# Nanobody mutations against a DUF2635 domain-containing protein

The target, a DUF2635 domain-containing protein from Desulfovibrionales: MAQNTLYLKPAKGRVVRDPRDGKALPEHGKPVLATSYWTRRLRDGDVEKTTAQAVKKAEDALAKIAKEE

The starting nanobody, numbered sequentially along its chain: QVKLEESGGGLVQAGGSLRLSCAASERPGSNDQMAWFRQAPGAEREFVAVINWSTGSTYYADSVKGRFTISRDNAKVTVYLQMNNLKREDTAVYFCAVIRLPSYGDFSGARVYWGQGTQVTVSS

All structures and outcomes here come from computed predictions, not measurements.

## S57V+F107L

Set against the starting design, S57V+F107L was inferior in predicted binding. Binder S57 in CDR2 had grazed target P10, R14, L25 and E27, while F107 in CDR3 had brushed target A61 and I65. The mutant lost a hydroxyl and an aromatic ring, but could not be placed reliably, so the cause stayed unclear.

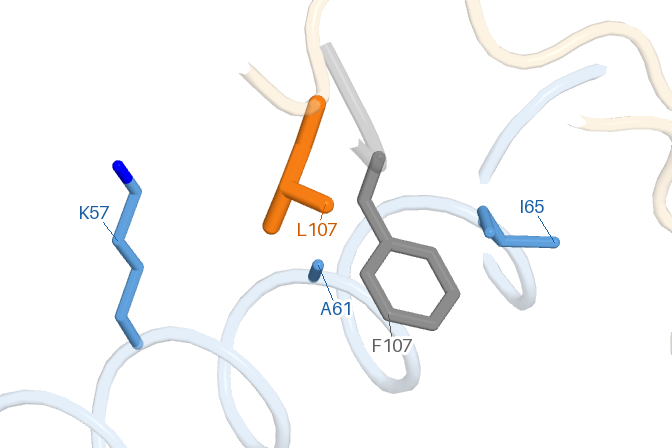
F107L on the earlier pose near target K57, A61 and I65, with the old side chain gray, the new one orange and target residues blue. The close-ups each come from a single predicted structure, whose polar contacts are dashed; the text counts only contacts that most of the models share.

## Q33N+Y104P

The call for Q33N+Y104P was that predicted binding went up. In CDR1, the shorter amide of N33 kept the hydrogen bond to target E27. In CDR3, Y104 had made no steady contact, and P104 just reached that same glutamate. Proline may have stiffened the loop, though neither mutation could be credited alone. This became the current lead.

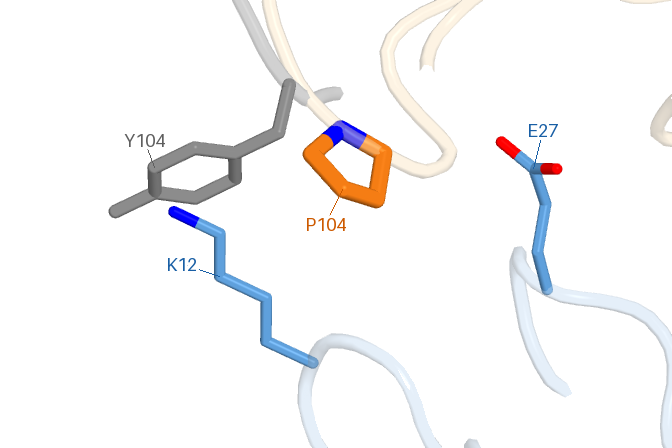
Y104P near target K12 and E27, with the old binder laid onto the new pose.

## T55R

With T55R in place, the binder roughly matched the current lead in predicted binding. T55 in CDR2 had skimmed target R14 and V15. In a different pose, the arginine formed a salt bridge with target E69. That charge pairing brought no net gain, and the mutation was dropped.

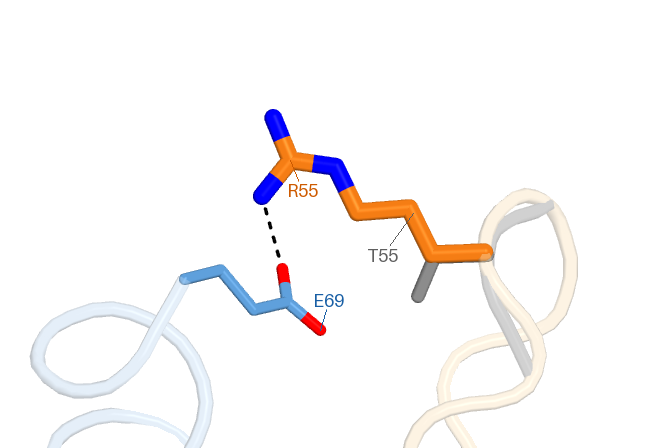
T55R near target E69, with the old binder laid onto the new pose.

## Y59T

Honestly, Y59T looked like a step backward in predicted binding. The CDR2 tyrosine had rested against target P26, H28, E59 and L62 and hydrogen-bonded to that glutamate. Threonine kept only the H28 contact, probably being too short to span the patch between the target's loop and helix.

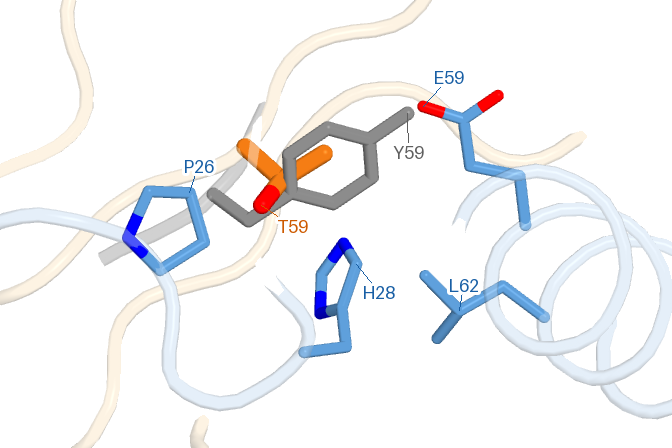
Y59T near target P26, H28, E59 and L62.

## I99K+G105S

If I99K+G105S was made, the binder was expected to bind far worse. In CDR3, I99 had leaned on target I65, and the G105 backbone had hydrogen-bonded to target E27. No dependable pose emerged. A charge beside a hydrophobic residue, or the loss of glycine's backbone freedom, could each have been responsible.

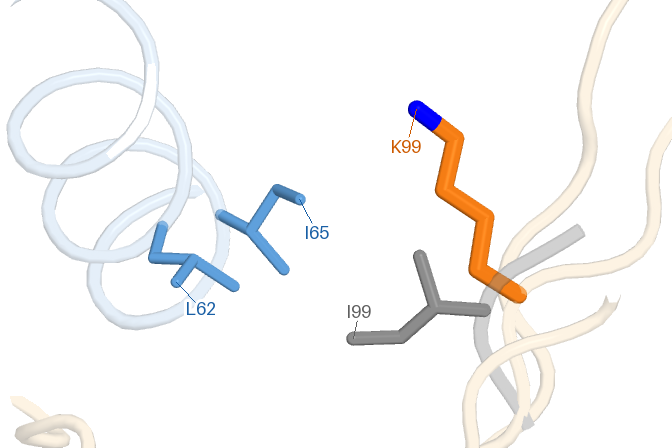
I99K on the earlier pose near target L62 and I65.

## S57E+F107P

The predicted affinity class for S57E+F107P was severely compromised. In the current lead, S57 hydrogen-bonded to the backbone of target L25, and F107 covered target L62 and I65. The mutant had no trustworthy pose. Plausibly, glutamate fitted poorly beside a backbone carbonyl, or proline could not replace the ring's hydrophobic surface.

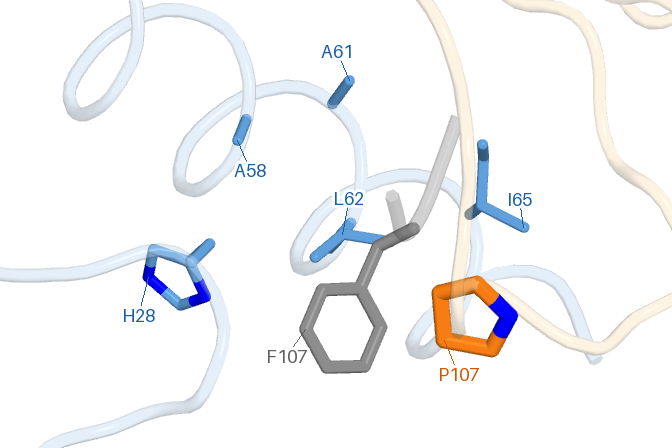
F107P near target H28, A58, A61, L62 and I65.

## N33S+Y59K

N33S+Y59K was compared with the current lead, and its predicted binding was far inferior. The mutations removed the amide bonded to target E27 and the ring lying across target P26, H28, E59 and L62, leaving no reliable pose. Losing the ring fitted the Y59T result, although N33S may have contributed.

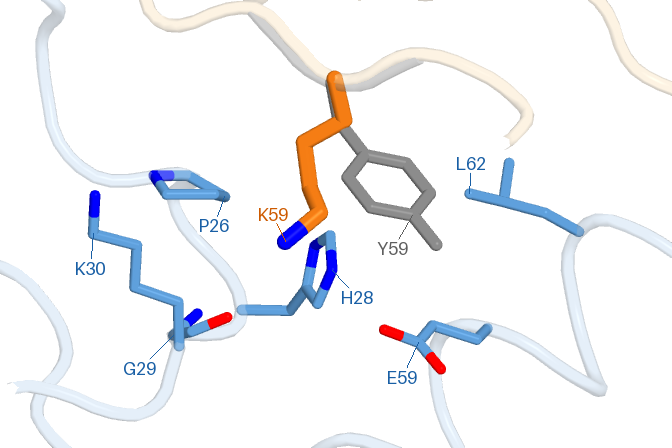
Y59K on the earlier pose near target P26, H28, E59 and L62.

## I99L+A110L

For I99L+A110L, the call on predicted binding was flat. The pose changed, and binder position 99 traded target I65 for L62. Also in CDR3, A110 had only grazed target I65, whereas L110 lay against target E59 and L62. The extra hydrophobic bulk seemed to rearrange the interface without improving it, so the current lead stayed.

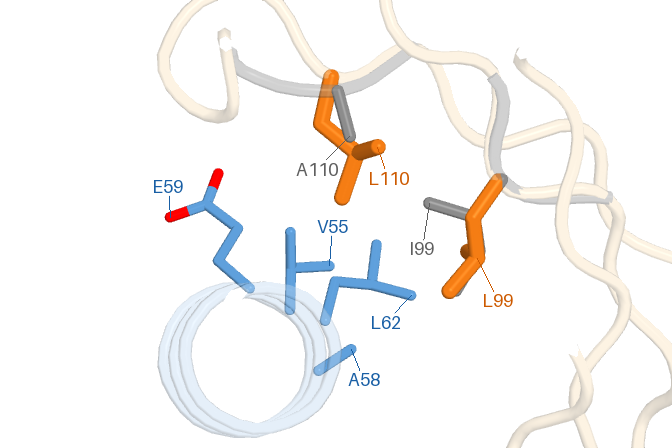
I99L+A110L near target V55, A58, E59 and L62, with the old binder laid onto the new pose.

## L101F+P104F+G105A

Carrying L101F+P104F+G105A, the binder badly underperformed the current lead in predicted binding. All three CDR3 positions had been near target E27, with L101 and P104 brushing it and G105 bonding through its backbone. The mutant could not be placed with confidence. Crowding was one possible cause, as was again losing the glycine.

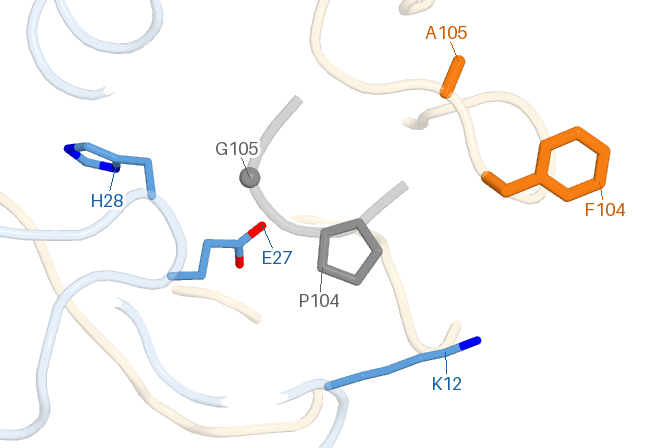
G105A and P104F on the earlier pose near target K12, E27 and H28.

## T55S+P104Y

Frankly, T55S+P104Y looked like a wash in the predictions. Serine skimmed target R14 and V15 as threonine had. The restored tyrosine lay against target K12 and E27, where proline had only grazed E27. More contact did not translate into a gain, and the current lead kept T55 and P104.

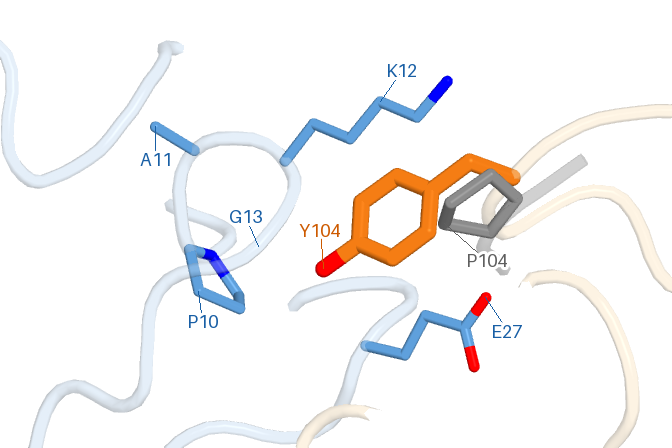
P104Y near target P10, A11, K12, G13 and E27.

## F107M

Making F107M was predicted to weaken binding drastically. The phenylalanine had sat on target L62 and I65, and methionine gave no convincing pose. Since this mutation came alone, it suggested that hydrophobicity was not enough and that the site favored a flat, rigid ring.

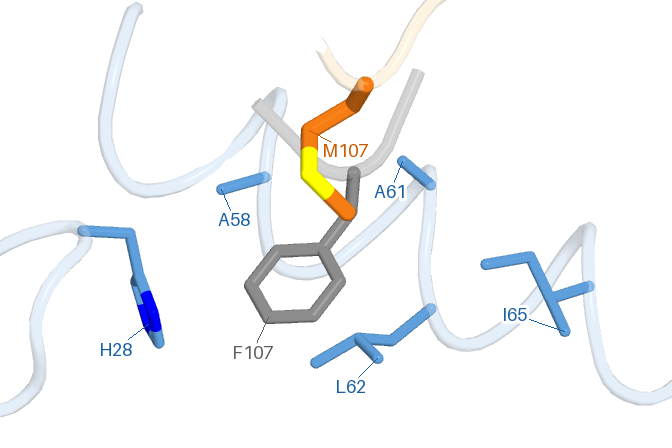
F107M on the earlier pose near target H28, A58, A61, L62 and I65.

## N52S+S108V

For N52S+S108V, the predicted affinity class was improved. In CDR2, S52 kept asparagine's hydrogen bond to target E27 and also nestled against it, although binder N33 lost its own bond there. In CDR3, S108 had brushed target K57 and A61, while V108 packed against K57, presumably along its aliphatic stem. Either could have helped, and the pair became the current lead.

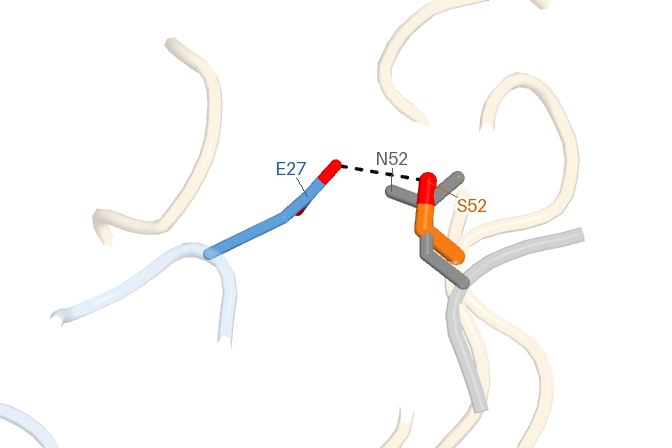
N52S near target E27.

## I99L

Set against the current lead, I99L alone was superior in predicted binding and was kept. Leucine only grazed target L62 and I65, as isoleucine had in that lead, so its own contacts did not explain the gain.

The shifts came elsewhere. Binder T55 swapped target G13 for V15 and gained a hydrogen bond to E27, F107 swapped target I65 for H28, and G105 lost its bond to target E27. The different branching may have resettled the loops. The earlier flat result had involved A110L and a different background.

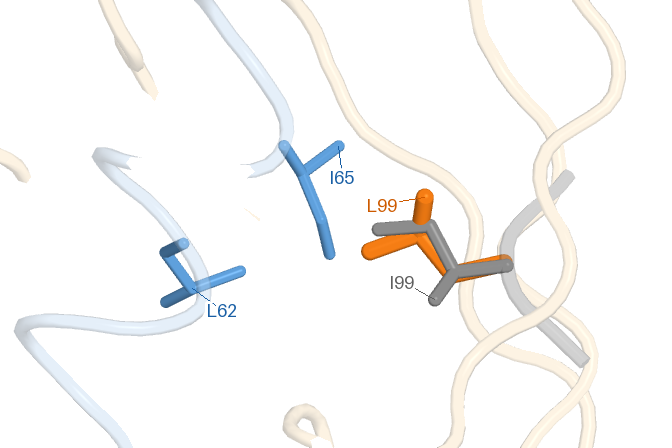
I99L near target L62 and I65.

## T55R+Y59F+G109R

The call for T55R+Y59F+G109R was that predicted binding rose, making it the current lead. R55 kept the contact with target V15 and replaced threonine's hydrogen bond to E27 with a salt bridge. F59 lost target P26 and the hydrogen bond to target E59, but still covered H28, E59 and L62. Position 109 in CDR3 made no steady contact before or after, while binder P104 settled against target E27.

The salt bridge was an appealing explanation, but it was not isolated, and T55R alone had been neutral in another pose.

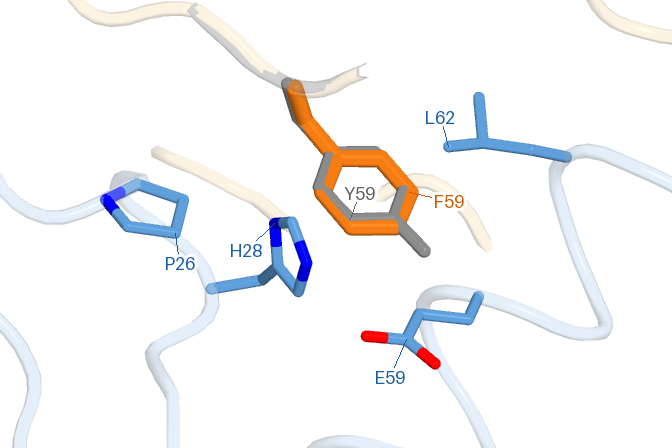
Y59F near target P26, H28, E59 and L62.

## S30D+N33Q

With S30D+N33Q in place, the binder outperformed the current lead in predicted binding and replaced it. In CDR1, neither S30 nor D30 made steady contact, and the restored Q33 merely brushed target E27, as N33 had. The contacts did not account for this gain.

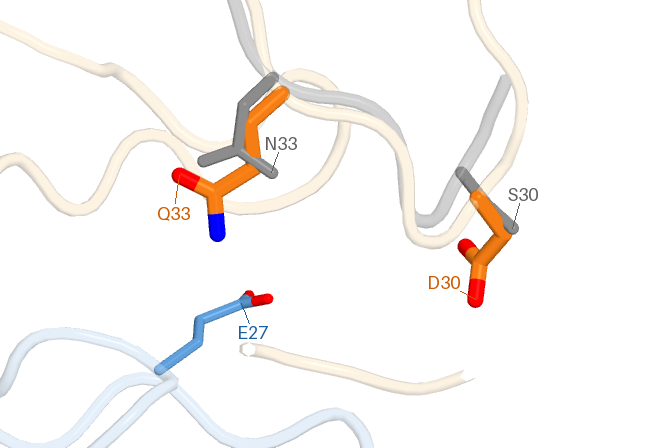
N33Q and S30D, with target E27 drawn.

## F107V

Honestly, F107V looked like a big step backward in predicted binding. Valine kept phenylalanine's contacts with target A58 and L62 but lost H28. Binder P104 also slipped off target E27, although F59 picked up target P26. As with methionine, a nonaromatic side chain apparently could not stand in for the ring.

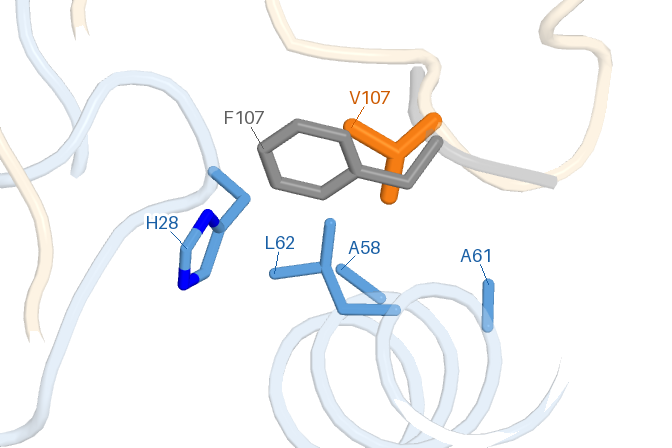
F107V near target H28, A58, A61 and L62.

## The best design and what this target wants

The best design carried S30D+N52S+T55R+Y59F+I99L+Y104P+S108V+G109R. It had a confidently modelled interface and far better predicted binding than the start.

Its sequence: QVKLEESGGGLVQAGGSLRLSCAASERPGDNDQMAWFRQAPGAEREFVAVISWSRGSTFYADSVKGRFTISRDNAKVTVYLQMNNLKREDTAVYFCAVLRLPSPGDFVRARVYWGQGTQVTVSS

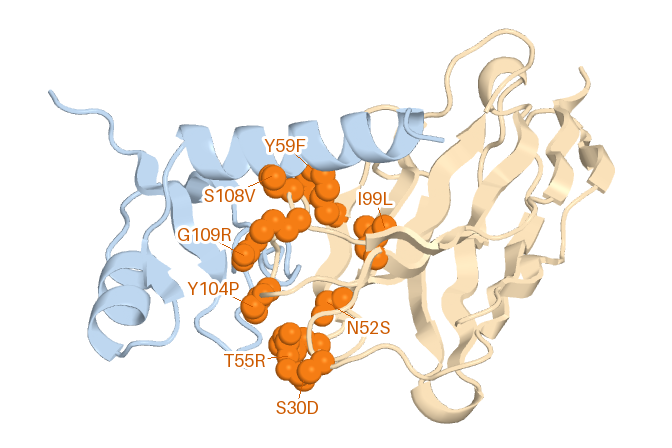
The whole final complex, with the target pale blue, the binder pale orange and side chains that differ from the start as orange spheres.

The predictions favored aromatic rings at binder positions 59 and 107, against target H28 and L62. Phenylalanine served at both, and every mutant with a nonaromatic replacement fared worse. They also favored hydrogen-bond donors and positive charge around target E27, supplied by binder S52 and R55, with P104 alongside. In CDR3, leucine was preferred at 99, and V108 offered a small hydrophobic contact with target K57.

The rest of the interface was never mutated. Binder F37, F47, V112 and W114 covered the helix at target L62, I65 and A66. Binder E44 paired with target K67, and R45 bonded to the backbone of target A66 and E68.

Above all, the predictions argued against losing either ring. Lysine at binder position 99 and replacements of S57 or G105 also looked risky, though these appeared only in combination with other mutations.